Designing an antibody Fv against a Bifidobacterium restriction enzyme domain

The target is a Bifidobacterium protein containing a type I restriction enzyme R protein N-terminal domain, and the sequence used may be a single domain. The site consists mostly of loops near its N-terminus.

Target: MSNTGFKVRFDENGDIVDILGGGCLKSTPEEKVRQRFIETLINEYHYPANTIRREVPIQHGSKELRDKDGNPVRADIVVYASKAACLNRDQGKINFVVECKQVRRRAGRRGENHP

Starting Fv: VH: EVQLVQSGAEVKKPGASVKVSCKASGYTFTKSYMYWVRQAPGQGLEWIGEILPGRGNTNFNEKFKSRATLTVDTSTSTAYLELSSLRSEDTAVYYCARASRTGYWGQGTLVTVSS VL: DIQMTQSPSSLSASVGDRVTITCKASQNILNQLAWFQQKPGKAPKGLIYSAKKLGSGVPSRFSGSGSGTDFTLTISSLQPEDFATYYCQQYIGTVITFGQGTKVEIK

Co-folded model of the target and the binder:
């Protein structure tokens, strides 16, 4: 059987079916980019989907890091070291973090492609 | 409310082509994937492929990729499956189905391929 | 492609029985699994989506469980109208696939 992967699809309202199983998400440009990047992490880089979360609040010690308006600072994508680390949201066991508008190449072989 | 109404039964000779239509109503045709699925007599369900009508994106089961064509007419909210080079083993009921949480299916179109 | 394997292929049960049908995926599909019911001569009807979520208008005696690779459809108290063939389907893969079906016969 082919191991080539997962595909982001849209539901009856045109909303994104979250590739990570979190239900339906509004189809914003930002979410489309995030979902395509998660698709790439799974399909090309072979990270297990159960080690990946989206929109993860960042902790500093035991407290959520917050911006000056009191809103939680959130990582766009977090890849954990294991399924257990992901389930527990164990920030001490993060492999890497991705910020979709300013993605850095320290996490893998993501290259520039022309759509 | 949601309805998928398919064209009537077809009888074809081996080597011919068939084009099955599926008229959609009760939802936004352009924003949701349309699946095509067939079922040979006494057999299970076999996915042929899908199309996203608003963008024209298609995916196919490799088994059918060389013989199947999926198209849409957005002005009439109608999807089409064309299957060429028909063989007797293509005898089946052909369904259109909308990708959704509840799965809406057309009534089916029997295509019989016999000499 | 992601293969979906159902067990059993068929079963017979009495009204009131608890019926379970299993579906195994050849790789992790998270929770992107649906269950369908098909009666003779009719199009399939959706029962469960996202592995566990009941479709609109579906009787509460139907339930789904599981995640990853192993999934179960349960009918808690079988009714005469539940005579049908049941299919699982994964919808996360590039190619969508169904299980081979489970025929439920009422004694």
């Amino acid at each position: 059987m082919s191991n080539t992967g997962f595909k982001v699809r849209f539901d009856e309202n045109g909303d994104i079916v979250d590739i990570l199983g979190g239900g339906c998400l509004k189809s914003t440009p930002e979410e489309k980019v995030r979902q395509r990047f998660i698709e790439t992490l799974i399909n090309e880089y072979h990270y297990p989907a159960n080690t990946i979360r989206r929109e993860v609040p960042i902790q500093h010690g035991s407290k959520e890091l917050r911006d000056k308006d009191g809103n939680p600072v959130r990582a766009d994508i977090v890849v954990y070291a294991s399924k257990a680390a992901c389930l527990n949201r164990d920030q001490g066991k993060i492999n890497f973090v991705v910020e979709c508008k300013q993605v850095r190449r320290r996490a893998g072989r993501r290259g520039e492609n022309h759509p | 409310e949601v309805q998928l109404v398919q064209s009537g039964a077809e009888v074809k000779k081996p080597g011919a082509s068939v084009k099955v239509s599926c008229k959609a109503s009760g939802y936004t045709f352009t924003k949701s994937y349309m699946y095509w699925v067939r079922q040979a007599p006494g057999q299970g369900l076999e996915w042929i492929g899908e199309i996203l009508p608003g963008r024209g994106n298609t995916n196919f089961n490799e088994k059918f990729k060389s013989r199947a064509t999926l198209t849409v007419d957005t002005s009439t909210s109608t999807a089409y499956l064309e299957l060429s080079s028909l063989r007797s083993e293509d005898t089946a009921v052909y369904y259109c189905a909308r990708a959704s949480r509840t799965g809406y299916w057309g009534q089916g179109t029997l295509v019989t391929v016999s000499s | 492609d992601i293969q979906m394997t159902q067990s059993p292929s068929s079963l017979s049960a009495s009204v009131g029985d608890r019926v379970t049908i299993t579906c195994k995926a050849s790789q992790n599909i998270l929770n992107q699994l649906a269950w369908f019911q098909q009666k003779p001569g009719k199009a399939p009807k959706g029962l469960i989506y996202s592995a566990k979520k009941l479709g609109s208008g579906v009787p509460s005696r139907f339930s789904g469980s599981g995640s990853g690779t192993d999934f179960t459809l349960t009918i808690s108290s079988l009714q005469p109208e539940d005579f049908a063939t049941y299919y699982c389907q994964q919808y996360i893969g590039t190619v969508i696939t169904f299980g081979q079906g489970t025929k439920v016969e009422i004694k």

Every structure and binding effect here is computed, not measured. Numbering runs sequentially along each chain. Antibody residues are marked VH or VL, and unmarked residues are the target's. Each round modifies the running best and is compared with it.

1. What do VH Y33→W and VL T94→I do together? Result: The pair is predicted to bind better and is kept. In CDR-H1, tryptophan lies against target K7 and R9, as tyrosine did. In CDR-L3, isoleucine retains the backbone hydrogen bonds to G5 and R9 and adds packing against N3 and G5. This round alone cannot divide the credit.

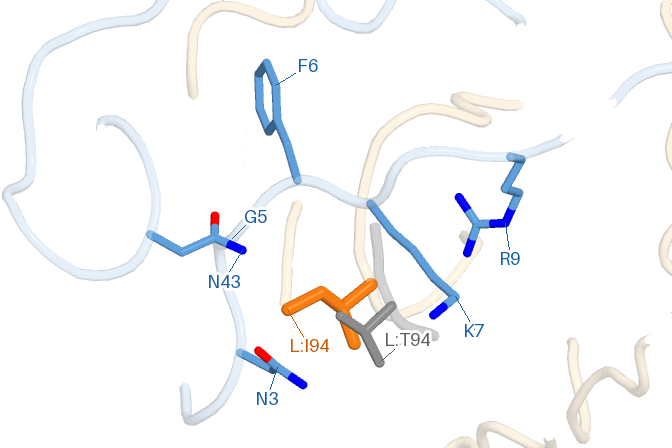
VL T94→I near target N3, G5 and R9, with the old side chain gray, the new orange and the target blue. These views use one predicted model apiece and draw its polar contacts as dashes; only those that persist from model to model count as bonds in the text.

2. How do VL Q27→L and Q32→N fare in CDR-L1? Result: The variant is far less likely to bind, by the model, and is dropped. The glutamines hydrogen-bonded to the target backbone at T4 and D18, respectively. Leucine's side chain cannot do this and asparagine may fall short, but no reliable pose emerges to check either idea.

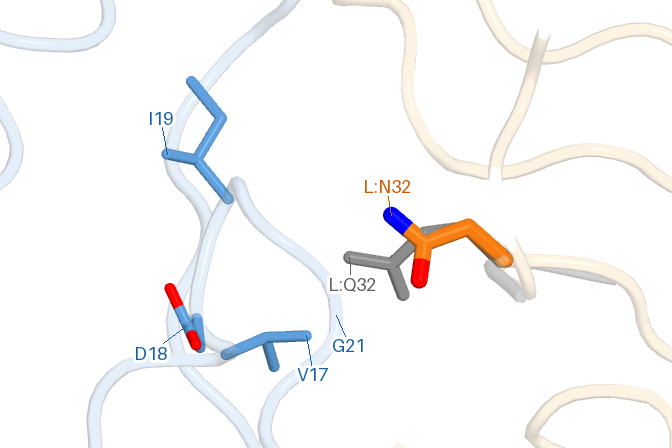
VL Q32→N, overlaid on the earlier pose, near target D18, I19 and G21.

3. What follows from VH S100→G with VL G93→A? Result: Predicted binding is much worse, so neither stays. The CDR-H3 serine touched target E12, and the CDR-L3 glycine's backbone bonded to R9. The variant's placement is uncertain, and either lost contact or crowding could be responsible.

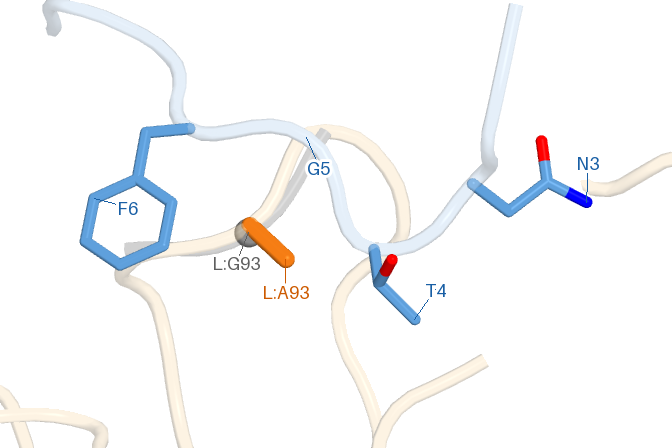
VL G93→A beside target N3, T4, G5 and F6.

4. What about VL N28→S with VL I94→L? Result: The pair is expected to hurt greatly and is discarded. The CDR-L1 asparagine only grazed target F6 and N50, while the isoleucine rested against N3 and G5. Leucine's different branching may fit poorly, but without a trustworthy pose or separate tests the cause stays open.

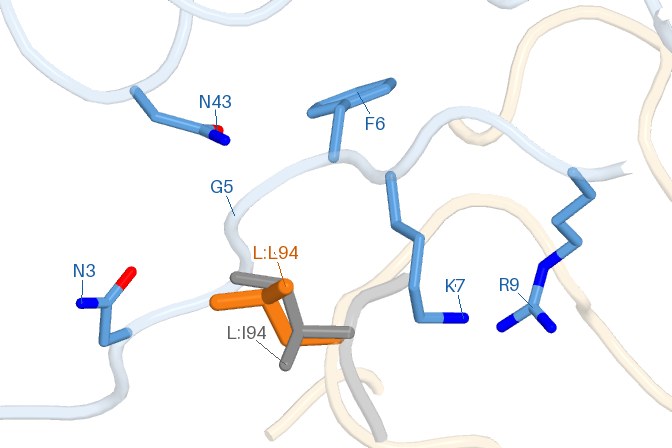
VL I94→L near target N3, G5 and F6.

5. How does VL I92→V affect the design? Result: The modelled interface improves, giving a new running best. This CDR-L3 position keeps its contact with target F6 and backbone bond with K7 but leaves I19. VL Q32 now reaches I19's backbone and G21, and VL I94 meets F6. Removing a methyl group may let these neighbours settle closer.

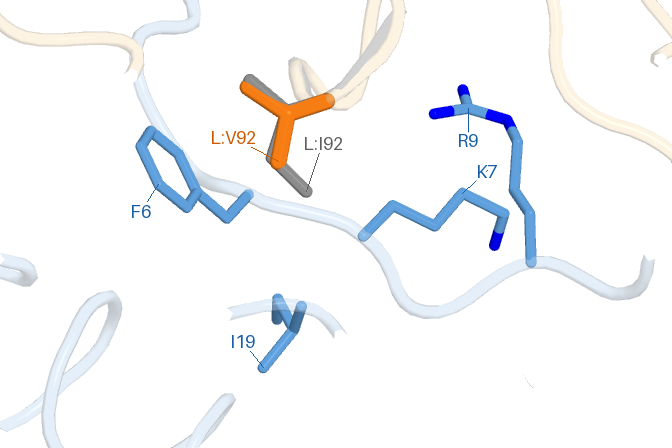
VL I92→V among target F6, K7 and I19.

6. What does the reversion VL I94→T do? Result: It is predicted to bind worse, so isoleucine stays. Threonine keeps the backbone bonds and adds a hydrogen bond to target G5, but loses packing against N3, G5 and F6. Nonpolar contact appears more valuable here than the extra bond.

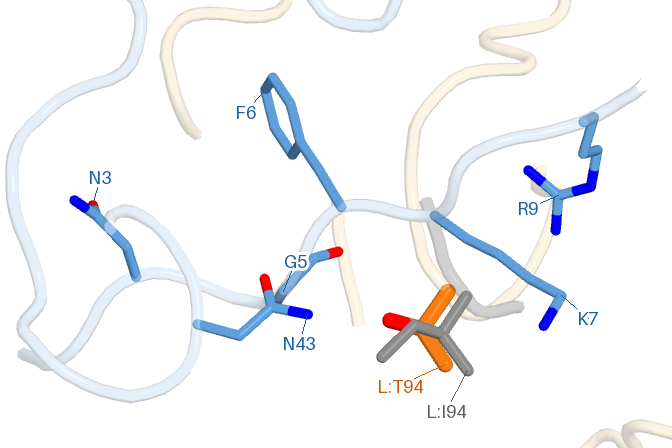
VL I94→T beside target N3, G5 and F6.

7. What happens with VL G93→R? Result: Modelled binding falls sharply, and glycine is retained. Its backbone bonded to target R9, whereas the arginine variant cannot be placed confidently. Together with round 3, this suggests that the loop needs glycine's small size or flexibility.

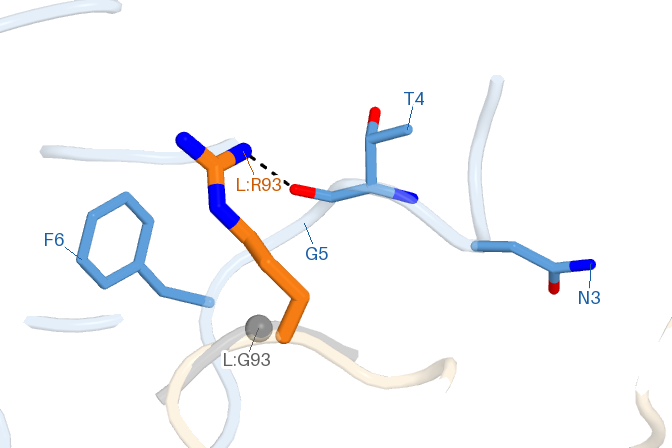
VL G93→R near target N3 through F6.

8. How do VH E50→R and VL I94→V fare? Result: The modelled interface deteriorates severely, and both are dropped. The antibody adopts a different pose, with arginine bonding to target H46's backbone and valine merely brushing P48. The CDR-H2 glutamate had formed a salt bridge with R9, so charge reversal is a plausible cause, though valine may contribute.

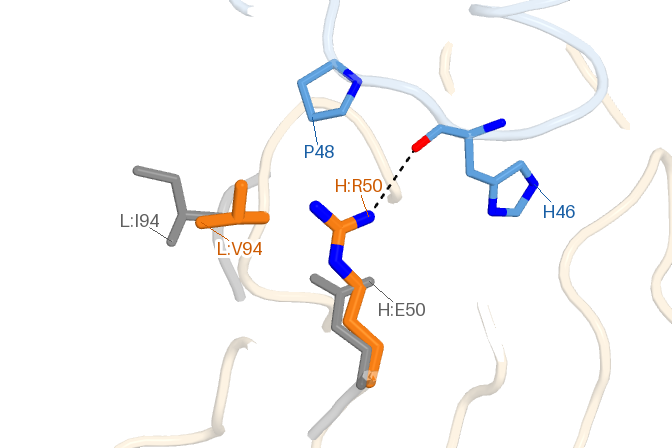
VH E50→R and VL I94→V near target H46 and P48, with the earlier binder overlaid on the variant.

9. What is the effect of VH S32→P in CDR-H1? Result: Predicted binding is about the same, and serine stays. Proline still touches target E12 but loses the hydrogen bond to D11's backbone. New contacts, VH K31 with N13 and VL N28 with N50, may compensate.

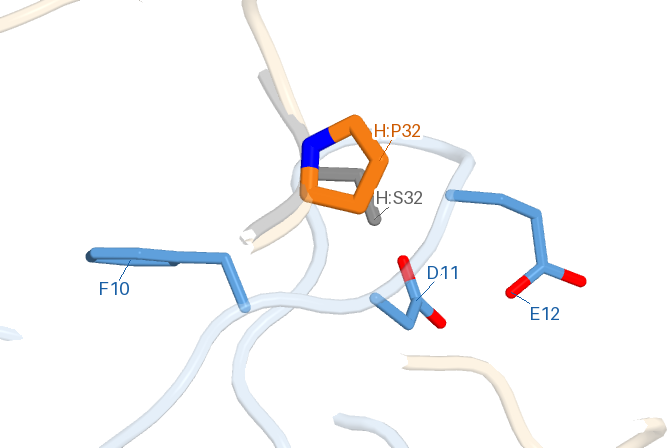
VH S32→P beside target F10, D11 and E12.

10. And VH Y35→H? Result: The model sees little difference, so the running best stands. Either ring only skims target R9, which may explain the tolerance, although VH E50 gains some packing against R9.

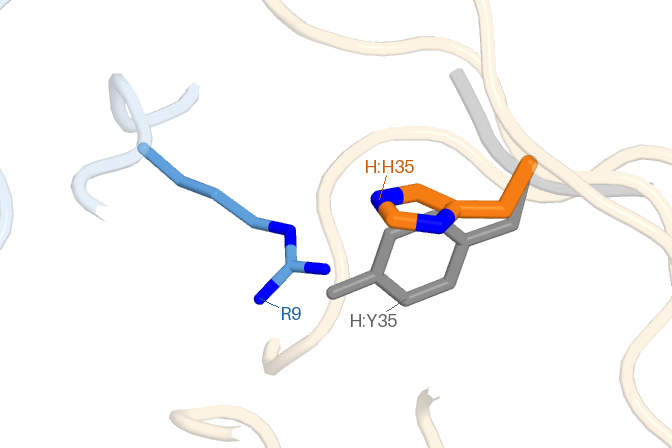
VH Y35→H near target R9.

11. What does VH R98→I do in CDR-H3? Result: It is expected to help and is carried forward. Isoleucine contacts target E12, as arginine did. VH Y27 and VH Y104 now also meet E12, and VH W33 gains a backbone bond with F10, while VH K31 leaves G14. Arginine made no salt bridge with E12, so a compact side chain may allow a closer fit at little cost.

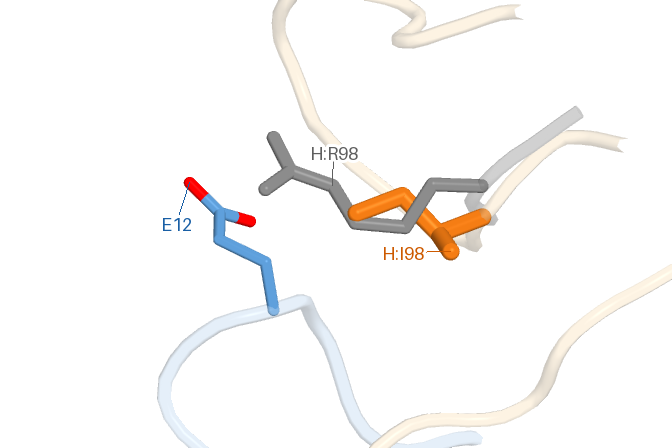
VH R98→I beside target E12.

12. How does VH W33→D compare? Result: Expected binding hardly changes, and tryptophan remains. Aspartate gives up packing against target K7 and F10 but keeps the R9 contact and the backbone bond with F10. Its own hydrogen bond to F10, plus a salt bridge from VH E50 to K7, may offset the loss.

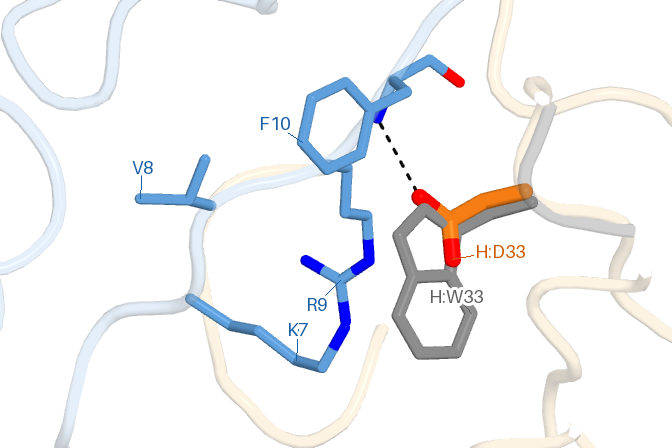
VH W33→D near target K7, R9 and F10.

13. What comes of VL N31→Q with VL Q32→H? Result: The design is less likely to bind, by the model, and is set aside. Asparagine hydrogen-bonded to target G21, which the longer glutamine scarcely reaches. Histidine bonds to the backbone at I19 and G21 instead of D18 and I19. The original amides seem better spaced for this loop, though neither substitution is tested alone.

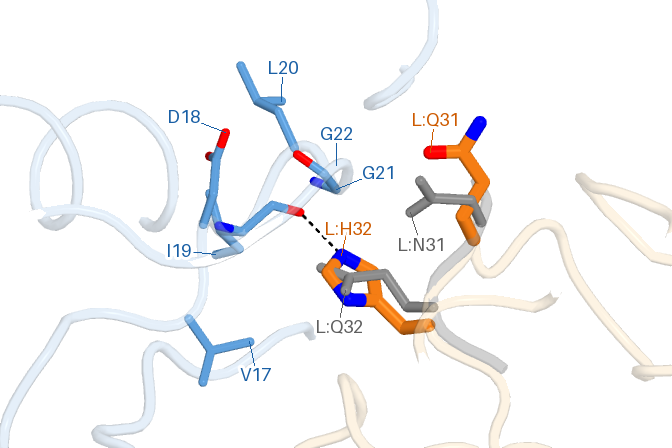
VL N31→Q and Q32→H along target V17 through G22.

14. What does VH E50→G do? Result: It is predicted to bind far worse, so glutamate stays. No dependable pose is found. Glycine can supply neither the salt bridge to target R9 nor the packing against K7 and R9, which points to this glutamate as an anchor.

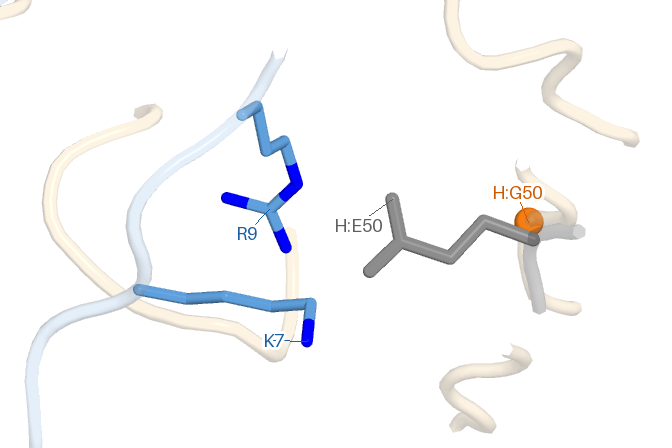
VH E50→G, overlaid on the earlier pose, near target K7 and R9.

15. What about VH W33→H? Result: Predicted binding is roughly level, and the substitution is not adopted. Histidine keeps contact with target R9 and F10, loses K7 and adds a hydrogen bond to F10's backbone. VH N59 picks up K7 while VL contacts with N3 lapse, so gains and losses may cancel.

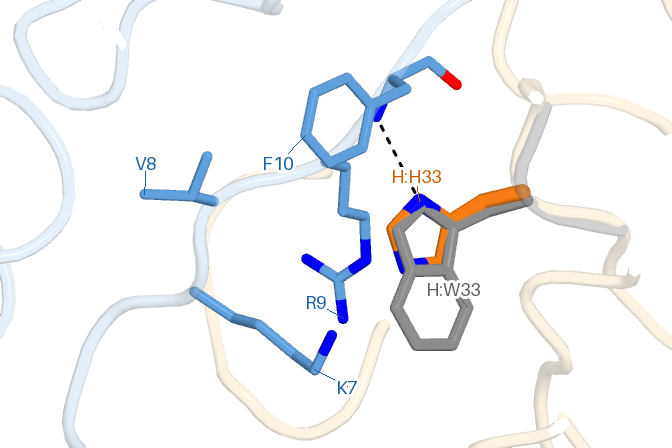
VH W33→H beside target K7, R9 and F10.

16. How do VH E50→I and VH A99→P fare? Result: They are expected to hurt badly and are rejected. Isoleucine cannot pair with target R9's charge, and proline may disrupt the CDR-H3 alanine's backbone bond with E12. The pose is too uncertain to confirm either explanation.

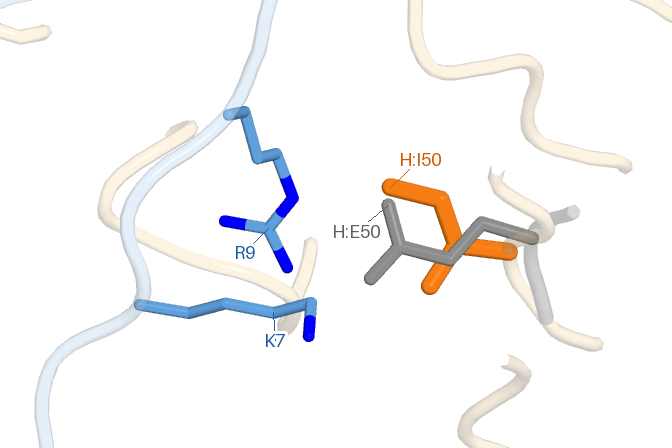
VH E50→I, overlaid on the earlier pose, near target K7 and R9.

17. What follows from VH R101→Y with VL L30→F? Result: The modelled interface deteriorates, and neither is kept. In CDR-H3, tyrosine retains target C24 and adds V17. In CDR-L1, phenylalanine retains L20, A49 and N50 and adds F6. These contacts do not explain the decline.

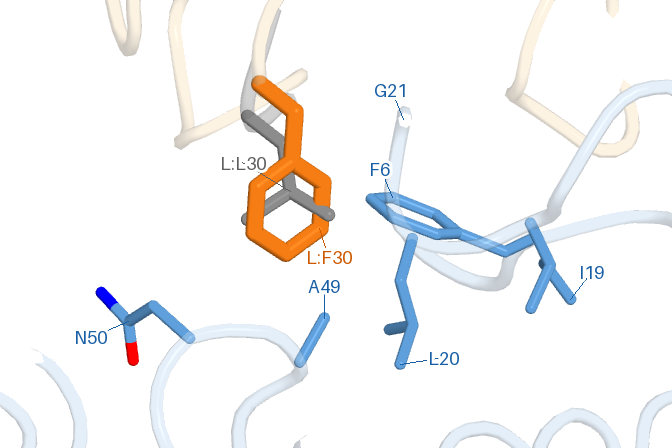
VL L30→F among target F6, L20, A49 and N50.

18. What does the reversion VH W33→Y do? Result: Computed binding is essentially unchanged, and tryptophan stays. Both residues lie against target K7, R9 and F10 and form the backbone bond with F10. Read with round 6, this suggests that VL T94→I supplies the gain in round 1.

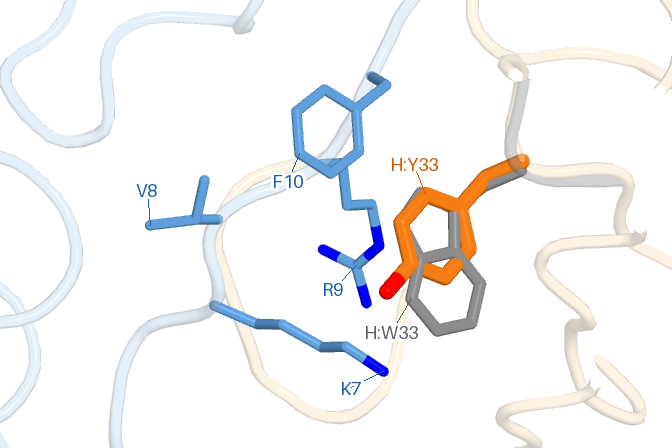
VH W33→Y near target K7, R9 and F10.

The overall best comes from round 11 and carries VH Y33→W, VH R98→I, VL I92→V and VL T94→I. It is predicted to bind far better than the starting Fv, with a confidently modelled interface.

Final Fv: VH: EVQLVQSGAEVKKPGASVKVSCKASGYTFTKSWMYWVRQAPGQGLEWIGEILPGRGNTNFNEKFKSRATLTVDTSTSTAYLELSSLRSEDTAVYYCAIASRTGYWGQGTLVTVSS VL: DIQMTQSPSSLSASVGDRVTITCKASQNILNQLAWFQQKPGKAPKGLIYSAKKLGSGVPSRFSGSGSGTDFTLTISSLQPEDFATYYCQQYVGIVITFGQGTKVEIK

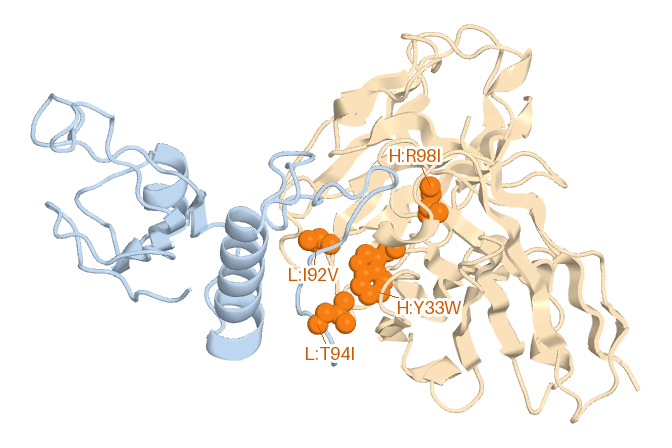
The final complex, with the target pale blue, the antibody pale orange and the substituted side chains as orange spheres.

Against this target, the predictions favor an acidic side chain at VH 50 facing R9, supported by CDR-L3 backbone bonds to G5, K7 and R9. In that loop they prefer compact valine at VL 92, glycine at VL 93 and nonpolar isoleucine at VL 94. Beside target E12, isoleucine is favored over arginine at VH 98. The amides of VL N31 and VL Q32 appear to suit the target backbone from D18 to G21. VH 33 accepts tryptophan, tyrosine, histidine or aspartate, each preserving the backbone bond with F10.

The predictions argue against removing the charge of VH E50, enlarging VL G93 or returning VL 94 to threonine. Paired substitutions also caution, less specifically, against altering the CDR-L1 amides or placing aromatic rings at both VH 101 and VL 30, where extra contacts accompany worse predicted binding.